# Tuning a minibinder against a Corynebacterium phosphoribosyltransferase domain

The target was a phosphoribosyltransferase domain-containing protein from Corynebacterium. Its site was mostly helical, with a nonpolar stretch running through V36, P39, V43 and A46, bordered by polar residues such as T20, N33 and H50.

Target sequence: MFTPVPTHVPVHALGPYAETHRSVIIAMKERGNLAVRRPLGAVLAAAVAHLQARGELPADLRLVPAPTRPRSARLRGGDHVTDLCRASGLPVVPALRHRRDVADQVGLDAASRRRNLAGRVELIARPAAPVLLVDDVVTTGSTLAASVETLVAAGGNVAGALVLAHA

The starting design was an 86-residue minibinder with two helices joined by a short loop.

Starting sequence: MSRRRRRRKRRRIKEIEEEIDELEEEMAEIAEEMRRAAGEDDFDVFRRLFHRFAKAAERYADYDEELEEAIRELRRDIRRERRRRR

Computed backbone of the complex, before any changes:
Amino acid sequence: MFTPVPTHVPVHALGPYAETHRSVIIAMKERGNLAVRRPLGAVLAAAVAHLQARGELPADLRLVPAPTRPRSARLRGGDHVTDLCRASGLPVVPALRHRRDVADQVGLDAASRRRNLAGRVELIARPAAPVLLVDDVVTTGSTLAASVETLVAAGGNVAGALVLAHA
Amino acid sequence: MSRRRRRRKRRRIKEIEEEIDELEEEMAEIAEEMRRAAGEDDFDVFRRLFHRFAKAAERYADYDEELEEAIRELRRDIRRERRRRR
Repeated sequence: MFTPVPTHVPVHALGPYAETHRSVIIAMKERGNLAVRRPLGAVLAAAVAHLQARGELPADLRLVPAPTRPRSARLRGGDHVTDLCRASGLPVVPALRHRRDVADQVGLDAASRRRNLAGRVELIARPAAPVLLVDDVVTTGSTLAASVETLVAAGGNVAGALVLAHA
Repeated sequence: MSRRRRRRKRRRIKEIEEEIDELEEEMAEIAEEMRRAAGEDDFDVFRRLFHRFAKAAERYADYDEELEEAIRELRRDIRRERRRRR
């Protein structure tokens, strides 16, 4: 599996981000329908079990959803990746979030601080077991890479990432 | 005439709901097939099964949108008929 930004962990994808795979992700996100999310959660669980049986993931692990960008109020409280992870029935630790943007503060060094904090991920809980990062789509891998770095810096063990689709 | 049109639209709505139910069952069946395949084949089997799942989900999304439109059309017909009775 390949990302332009190195994640330094294996990234497993269920498929390319093609028209049909995009439709699954959109249906899960924008329609909010349990009819798609529930079987998709079962698909996620099956993928994890397959990778475990092949020795690519440890038996004892925690799903950690990749942080969702706070880009709109319409996604407020709608943490669809966390909801997908929970639908799998596997142990989930929502350990990560994007750091809040302080760009609204006026000051001489605000732009520099904003650039240093932009795209940064912060830890808000510590998983007790090896981590499988989960996201719906990977493009560059920058969010996954930042997530791995954050977890490893805190002493965590990241066994890999699993995504529904790669772009 | 308007009773016949409404009955036809209600019948179409029921047909769409049946297609949606079948697709929900299909998605669940594919997910179970993936579960049973765990550990037996390489990951390409999962990718092929997920492609089938994605196609079912796409059809589900299309019917769900059609259902919303069909319901809106039925509601418009009901409102139009009530205005004509005045």

All structures and binding effects here came from computer prediction, with no laboratory measurement. Each mutant was compared with the parent, the best design up to that point. Changes always refer to the binder.

## Mutant 1: A56V/R75D

A56 and R75, both in the second helix, had no lasting contact with the target. The mutant was predicted to bind more weakly.

Neither new residue reached the target, although binder E68 gained a salt bridge to target R31. The contacts did not explain the decline.

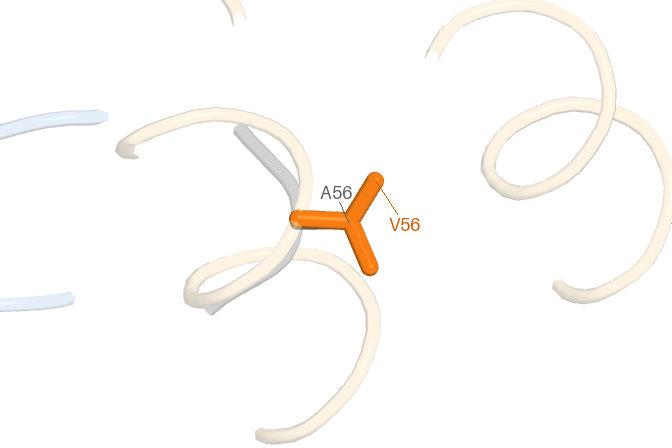
A56V, with no target residue near enough to draw; close-ups show old side chains in gray, new ones in orange and target residues in blue. Dashes in these pictures mark polar contacts in a single prediction; a bond that most other predictions lack is treated as absent in the text.

## Mutant 2: A31G/D42H/F53E/A57V

In the second helix, F53 lay against target V24, P39, L40 and V43, and A57 against V24. A31 in the first helix and D42 in the loop only grazed the target. By the model, this mutant was far less likely to bind.

No reliable placement emerged. Putting a charged glutamate on a nonpolar patch was a plausible cause, though the other changes could have contributed.

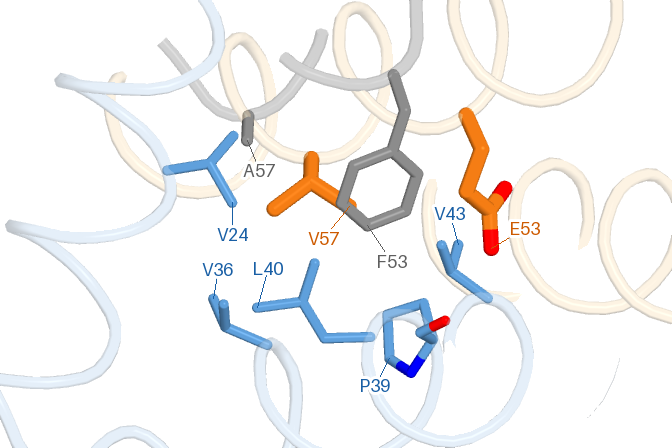
F53E and A57V beside target V24, V36, P39, L40 and V43.

## Mutant 3: R47L/D64R

In the second helix, R47 rested on target L14 and hydrogen-bonded to the backbone of target A13, while D64 brushed target R31. The modelled interaction got weaker.

Leucine kept the L14 contact but had no polar group for the hydrogen bond, which may have been the cost. R64 only skimmed target N33, and several other contacts rearranged. The parent stayed.

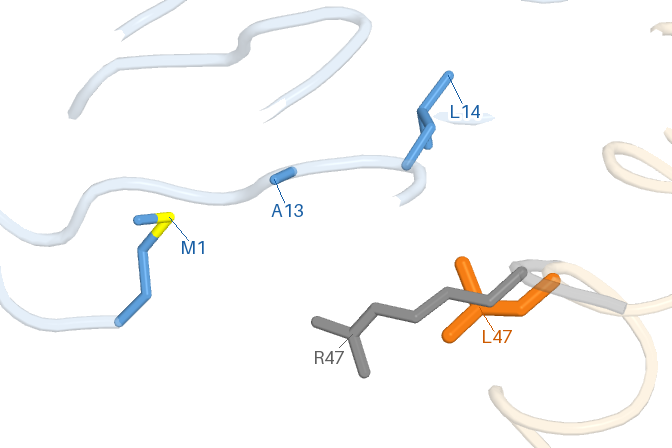
R47L near target M1, A13 and L14.

## Mutant 4: M27A/E40L/D42N/A54P

M27 in the first helix covered target V36 and P39, and A54 in the second met target T20 and H21. E40 and D42, around the turn, lightly touched target H50. A much weaker binder was expected from this combination.

The model could not place it with confidence. Proline may have disrupted the second helix, and alanine offered less nonpolar surface than methionine.

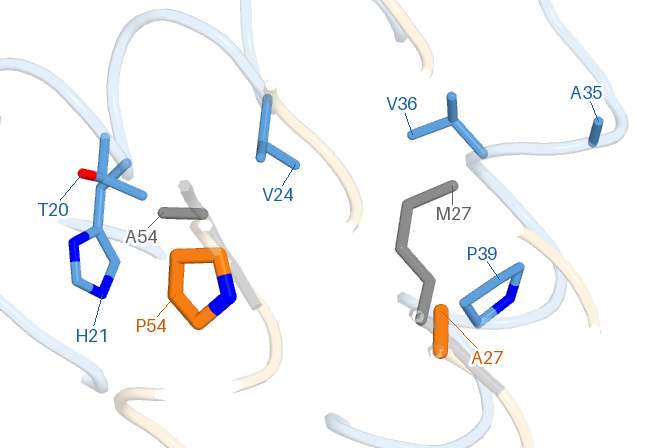
A54P and M27A with target T20, H21, V24, A35, V36 and P39.

## Mutant 5: F43S/F53W/A57I/Y60R

These changes ran along the second helix. F43 contacted target L14, H50 and L51, while F53 and A57 shared target V24. Y60 sat against target A35 and V36 and hydrogen-bonded to N33. Predicted binding fell sharply.

The binder's position became uncertain. Losing two aromatic rings while enlarging the residues between them probably spoiled the fit.

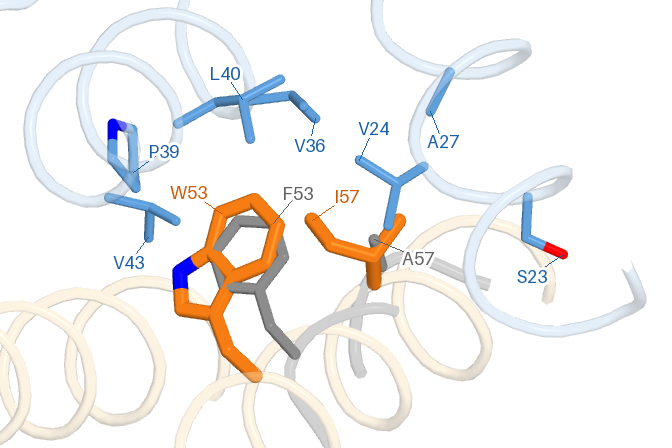
F53W and A57I among target S23, V24, A27, V36, P39, L40 and V43.

## Mutant 6: A38V/D41G/H51K/F53Y

A38, late in the first helix, nestled against target A49 and H50, and loop residue D41 made a backbone hydrogen bond to that histidine. In the second helix, H51 grazed target T20 and H21, and F53 occupied the nonpolar patch. The mutant was predicted to bind far more weakly.

No dependable complex was found. A disturbed turn or a hydroxyl on the patch could each have been responsible.

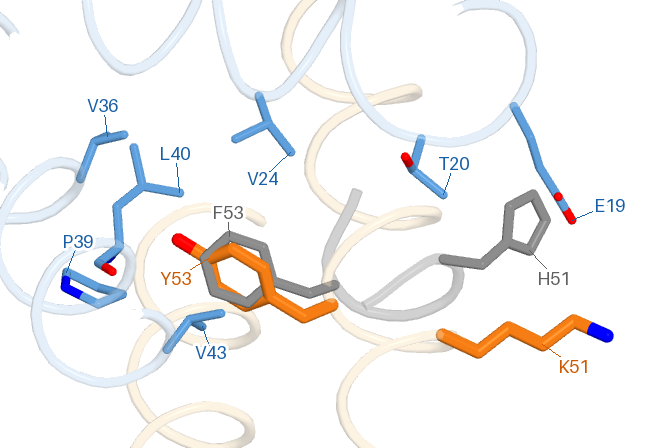
F53Y and H51K near target E19, T20, V24, V36, P39, L40 and V43.

## Mutant 7: F46L/K55S

F46, early in the second helix, lay across target A46, A47 and H50. K55 only brushed target T20. This mutant was expected to be a weaker binder.

Leucine still reached target A47 and H50 but lost A46, while serine stayed marginal. The smaller leucine may have covered this shallow surface less well.

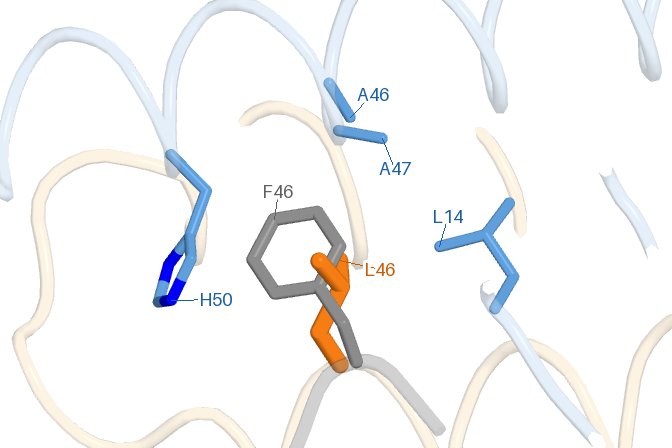
F46L against target L14, A46, A47 and H50.

## Mutant 8: M27H/A28K/R47H/E58W

In the first helix, M27 contacted target V36 and P39, and A28 grazed P39. In the second, R47 bonded to the target's A13 backbone, and E58 touched target S23 near the like-charged E19. The model rated binding much less likely.

It offered no trustworthy arrangement. Any relief from charge repulsion was perhaps outweighed by tryptophan's bulk, or by polar groups arriving beside target P39.

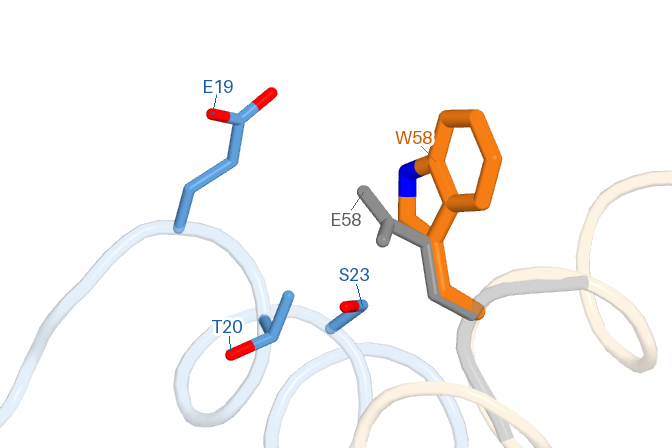
E58W near target E19, T20 and S23.

## Mutant 9: E24Q/A31M/F46H/E58K

First-helix E24 leaned on target A35, and A31 skimmed target P39, A42 and V43. On the second helix, F46 covered target A46, A47 and H50, and E58 sat near target E19. The modelled interaction became far weaker.

The binder had no well-defined position, even though lysine could in principle pair with target E19. Methionine may have been too large for position 31, or histidine too polar for 46.

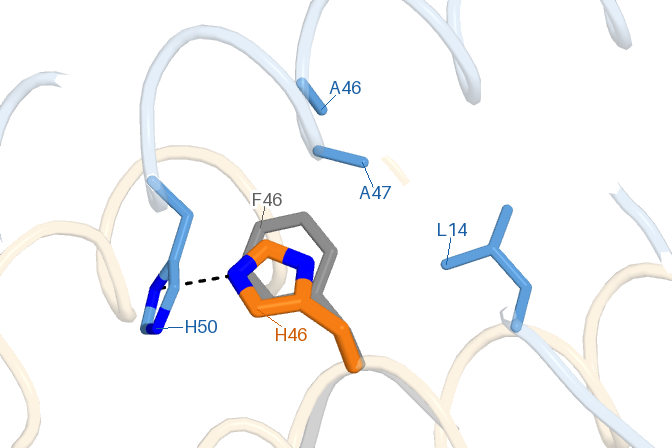
F46H beside target L14, A46, A47 and H50.

## Mutant 10: I20R/E24A

Both positions lay in the first helix, where I20 had no persistent target contact and E24 rested on target A35. The mutant was predicted to bind more tightly and became the parent.

R20 stayed clear of the target, A24 only grazed target A35, and binder F50 lost touch with target L164. The contacts left the gain unexplained. Alanine's preference for helices, or the removal of an exposed isoleucine, might have helped.

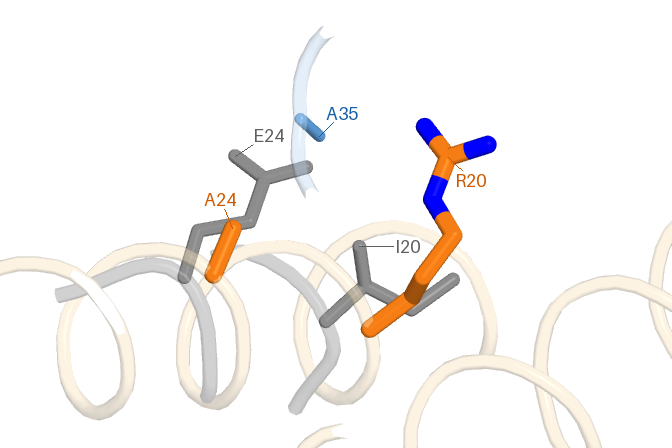
E24A and I20R with target A35.

## Mutant 11: G39P/F53Y/K55R/E68P

G39, near the end of the first helix, made a backbone hydrogen bond to target H50. In the second helix, F53 contacted target P39, L40 and V43, K55 touched target T20, and E68 formed a salt bridge with target R31. A far weaker binder was expected.

Y53 added hydrogen bonds to the backbone of target V36 and L40, and R55 kept its contact. However, the prolines lost the original hydrogen bond and salt bridge, and may have distorted the helices. Extra bonds alone did not make a better design.

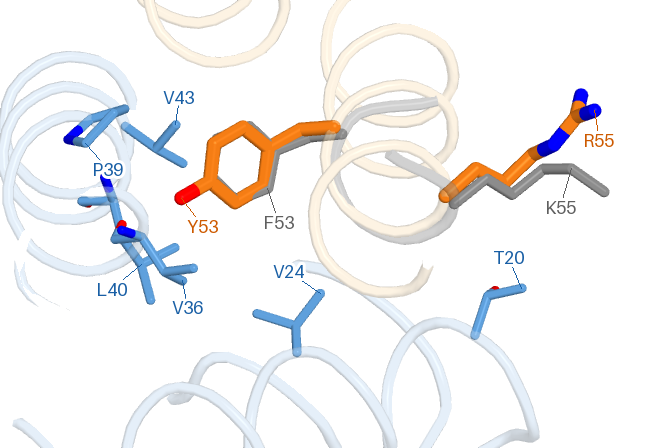
F53Y and K55R with target T20, V24, V36, P39, L40 and V43.

## Mutant 12: F46Y/I71F

F46 spanned target A46, A47 and H50, while I71, farther along the second helix, had no regular partner. Binding was predicted to be much weaker.

Tyrosine touched the same target residues, and F71 remained out of contact. Nothing in the contacts accounted for so large a drop.

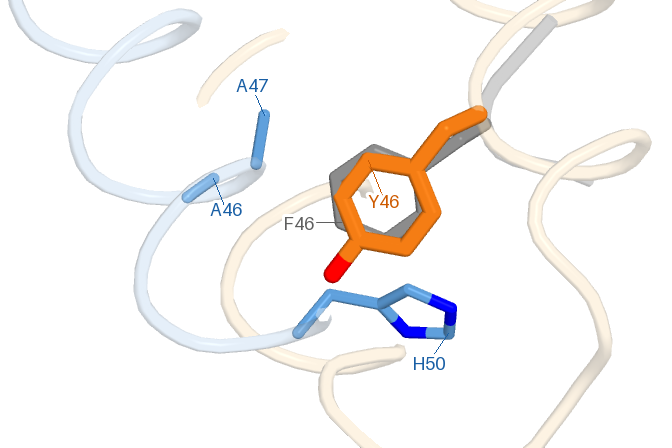
F46Y against target A46, A47 and H50.

## Mutant 13: D41Y/H51Q/A54Y/D64E

Second-helix A54 sat against target T20. Loop residue D41 lightly touched target R54, while H51 and D64 skimmed target T20/H21 and N33, respectively. The mutant was far less likely to bind, by the model.

Y41 reached target A53 and Y54 met target H21 and V24, but binder K55 lost target T20. Q51 and E64 stayed peripheral. A large ring at 54 may have crowded a close approach between helices.

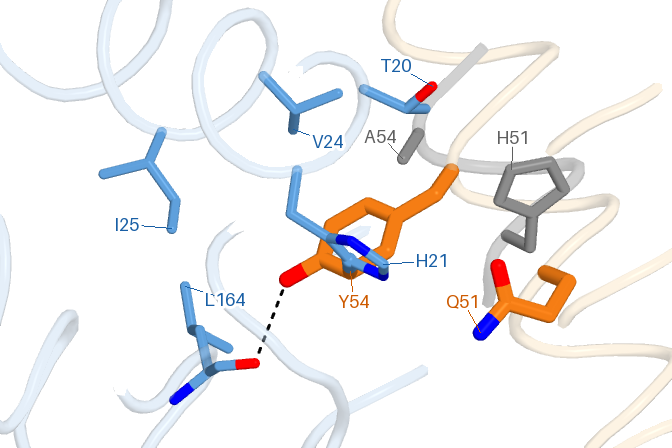
A54Y and H51Q near target T20, H21, V24, I25 and L164.

## Mutant 14: A28Y/F46Y/F50H/D64H

First-helix A28 grazed target P39. In the second helix, F46 covered target A46, A47 and H50, F50 contacted target L14, H21, L40 and V43, and D64 brushed target N33. The modelled interaction got stronger, and this mutant became the parent.

The binder shifted on the target. Y28 spread over target R38, P39 and A42, and Y46 kept target A46 and H50. The binder's new H50 lay along target L14, G15 and Y17, hydrogen-bonding to the L14 backbone. H64 met target A27 and hydrogen-bonded to E30.

Binder A31 and R35 also gained packing, while F43 moved from target L14 to A53, F53 lost target L40, and G39 lost its hydrogen bond. Broader first-helix contact and histidines suited to polar edges probably helped, but no change could be credited alone. F46Y had fared poorly in mutant 12, so its value may have depended on its companions.

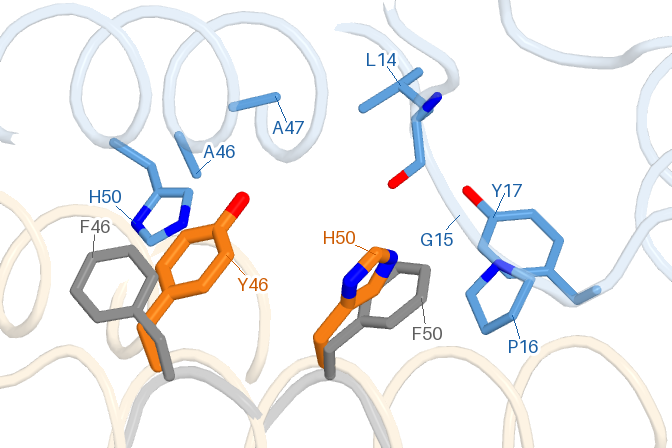
F50H and F46Y with target L14, G15, P16, Y17, A46, A47 and H50, the old binder overlaid on the new pose.

## Mutant 15: V45A/R75D

Neither V45 nor R75, both in the second helix, consistently touched the target. Predicted binding was essentially unchanged, and the parent was kept.

The replacements also stayed off the interface. R75D thus seemed tolerable here, though that did not settle its role in mutant 1.

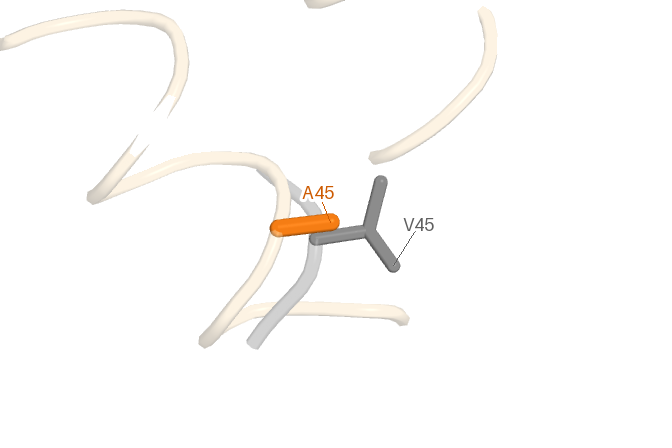
V45A, with no target residue close enough to appear.

## Mutant 16: A61V/I71F

In the second helix, A61 touched target S23 and I71 had no steady partner. The mutant was expected to bind about as well as the parent, which remained in place.

V61 added target V24, F71 reached target R31, and binder E68 formed a salt bridge with that arginine. Meanwhile, binder R75 approached the same positive charge, and binder H50 lost its bond to target L14. The gains and losses may have cancelled.

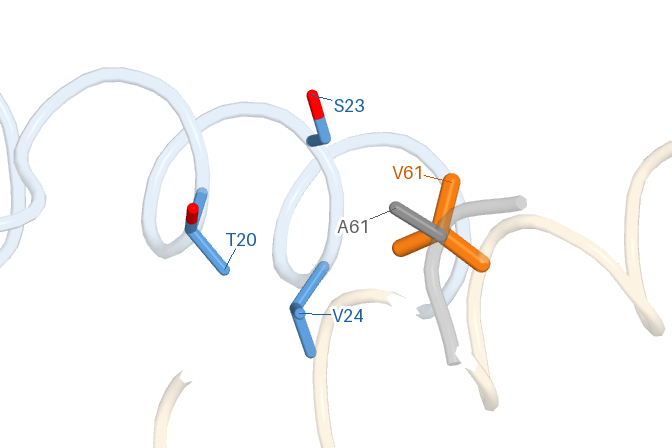
A61V beside target T20, S23 and V24.

## Mutant 17: A31L/E58I

First-helix A31 fitted against target A42 and V43, and second-helix E58 rested on target T20. The model predicted far weaker binding.

It could not settle on a placement. Leucine may have overfilled the space at 31, although isoleucine at the polar edge could also have hurt.

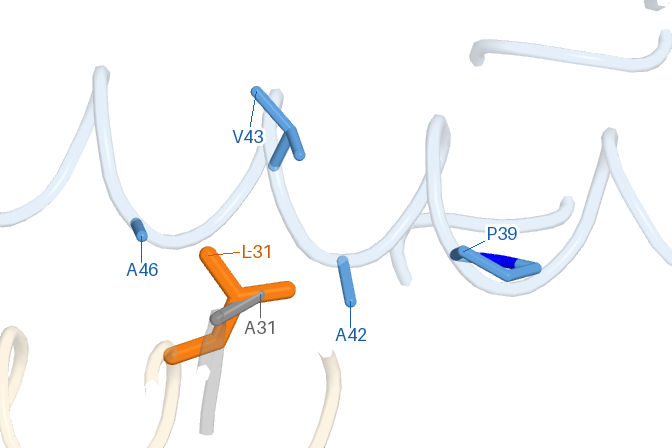
A31L facing target P39, A42, V43 and A46.

## What this target wants from a binder

The best design was mutant 14, carrying I20R/E24A/A28Y/F46Y/F50H/D64H. It had a confidently modelled interface and was predicted to bind more tightly than the start.

Final sequence: MSRRRRRRKRRRIKEIEEERDELAEEMYEIAEEMRRAAGEDDFDVYRRLHHRFAKAAERYADYHEELEEAIRELRRDIRRERRRRR

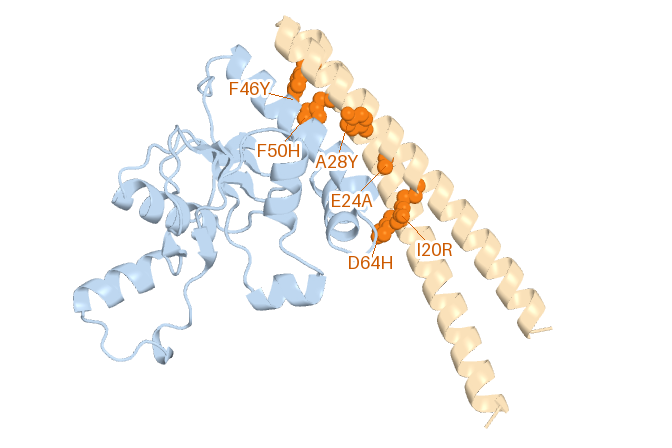
The final complex, with the target pale blue, the binder pale orange and side chains differing from the start as orange spheres.

The predictions favored nonpolar and aromatic cover for the target's central helix. Binder M27, Y28, M34 and F53 covered the region around target P39 and V43, while F43 and Y46 met target H50. Alanines sat at the close approaches, positions 31, 38 and 54.

At the edges, they favored side chains able to both pack and hydrogen-bond: binder H50 with the target's L14 backbone, Y60 with target N33, and H64 with target E30. Binder E65 added a hydrogen bond to target S23.

The predictions argued against replacing binder F53, swapping A31 for glycine or something bulky, enlarging A54, or putting proline in the helices. Every mutant included several changes, so these preferences apply most firmly to the combinations tried.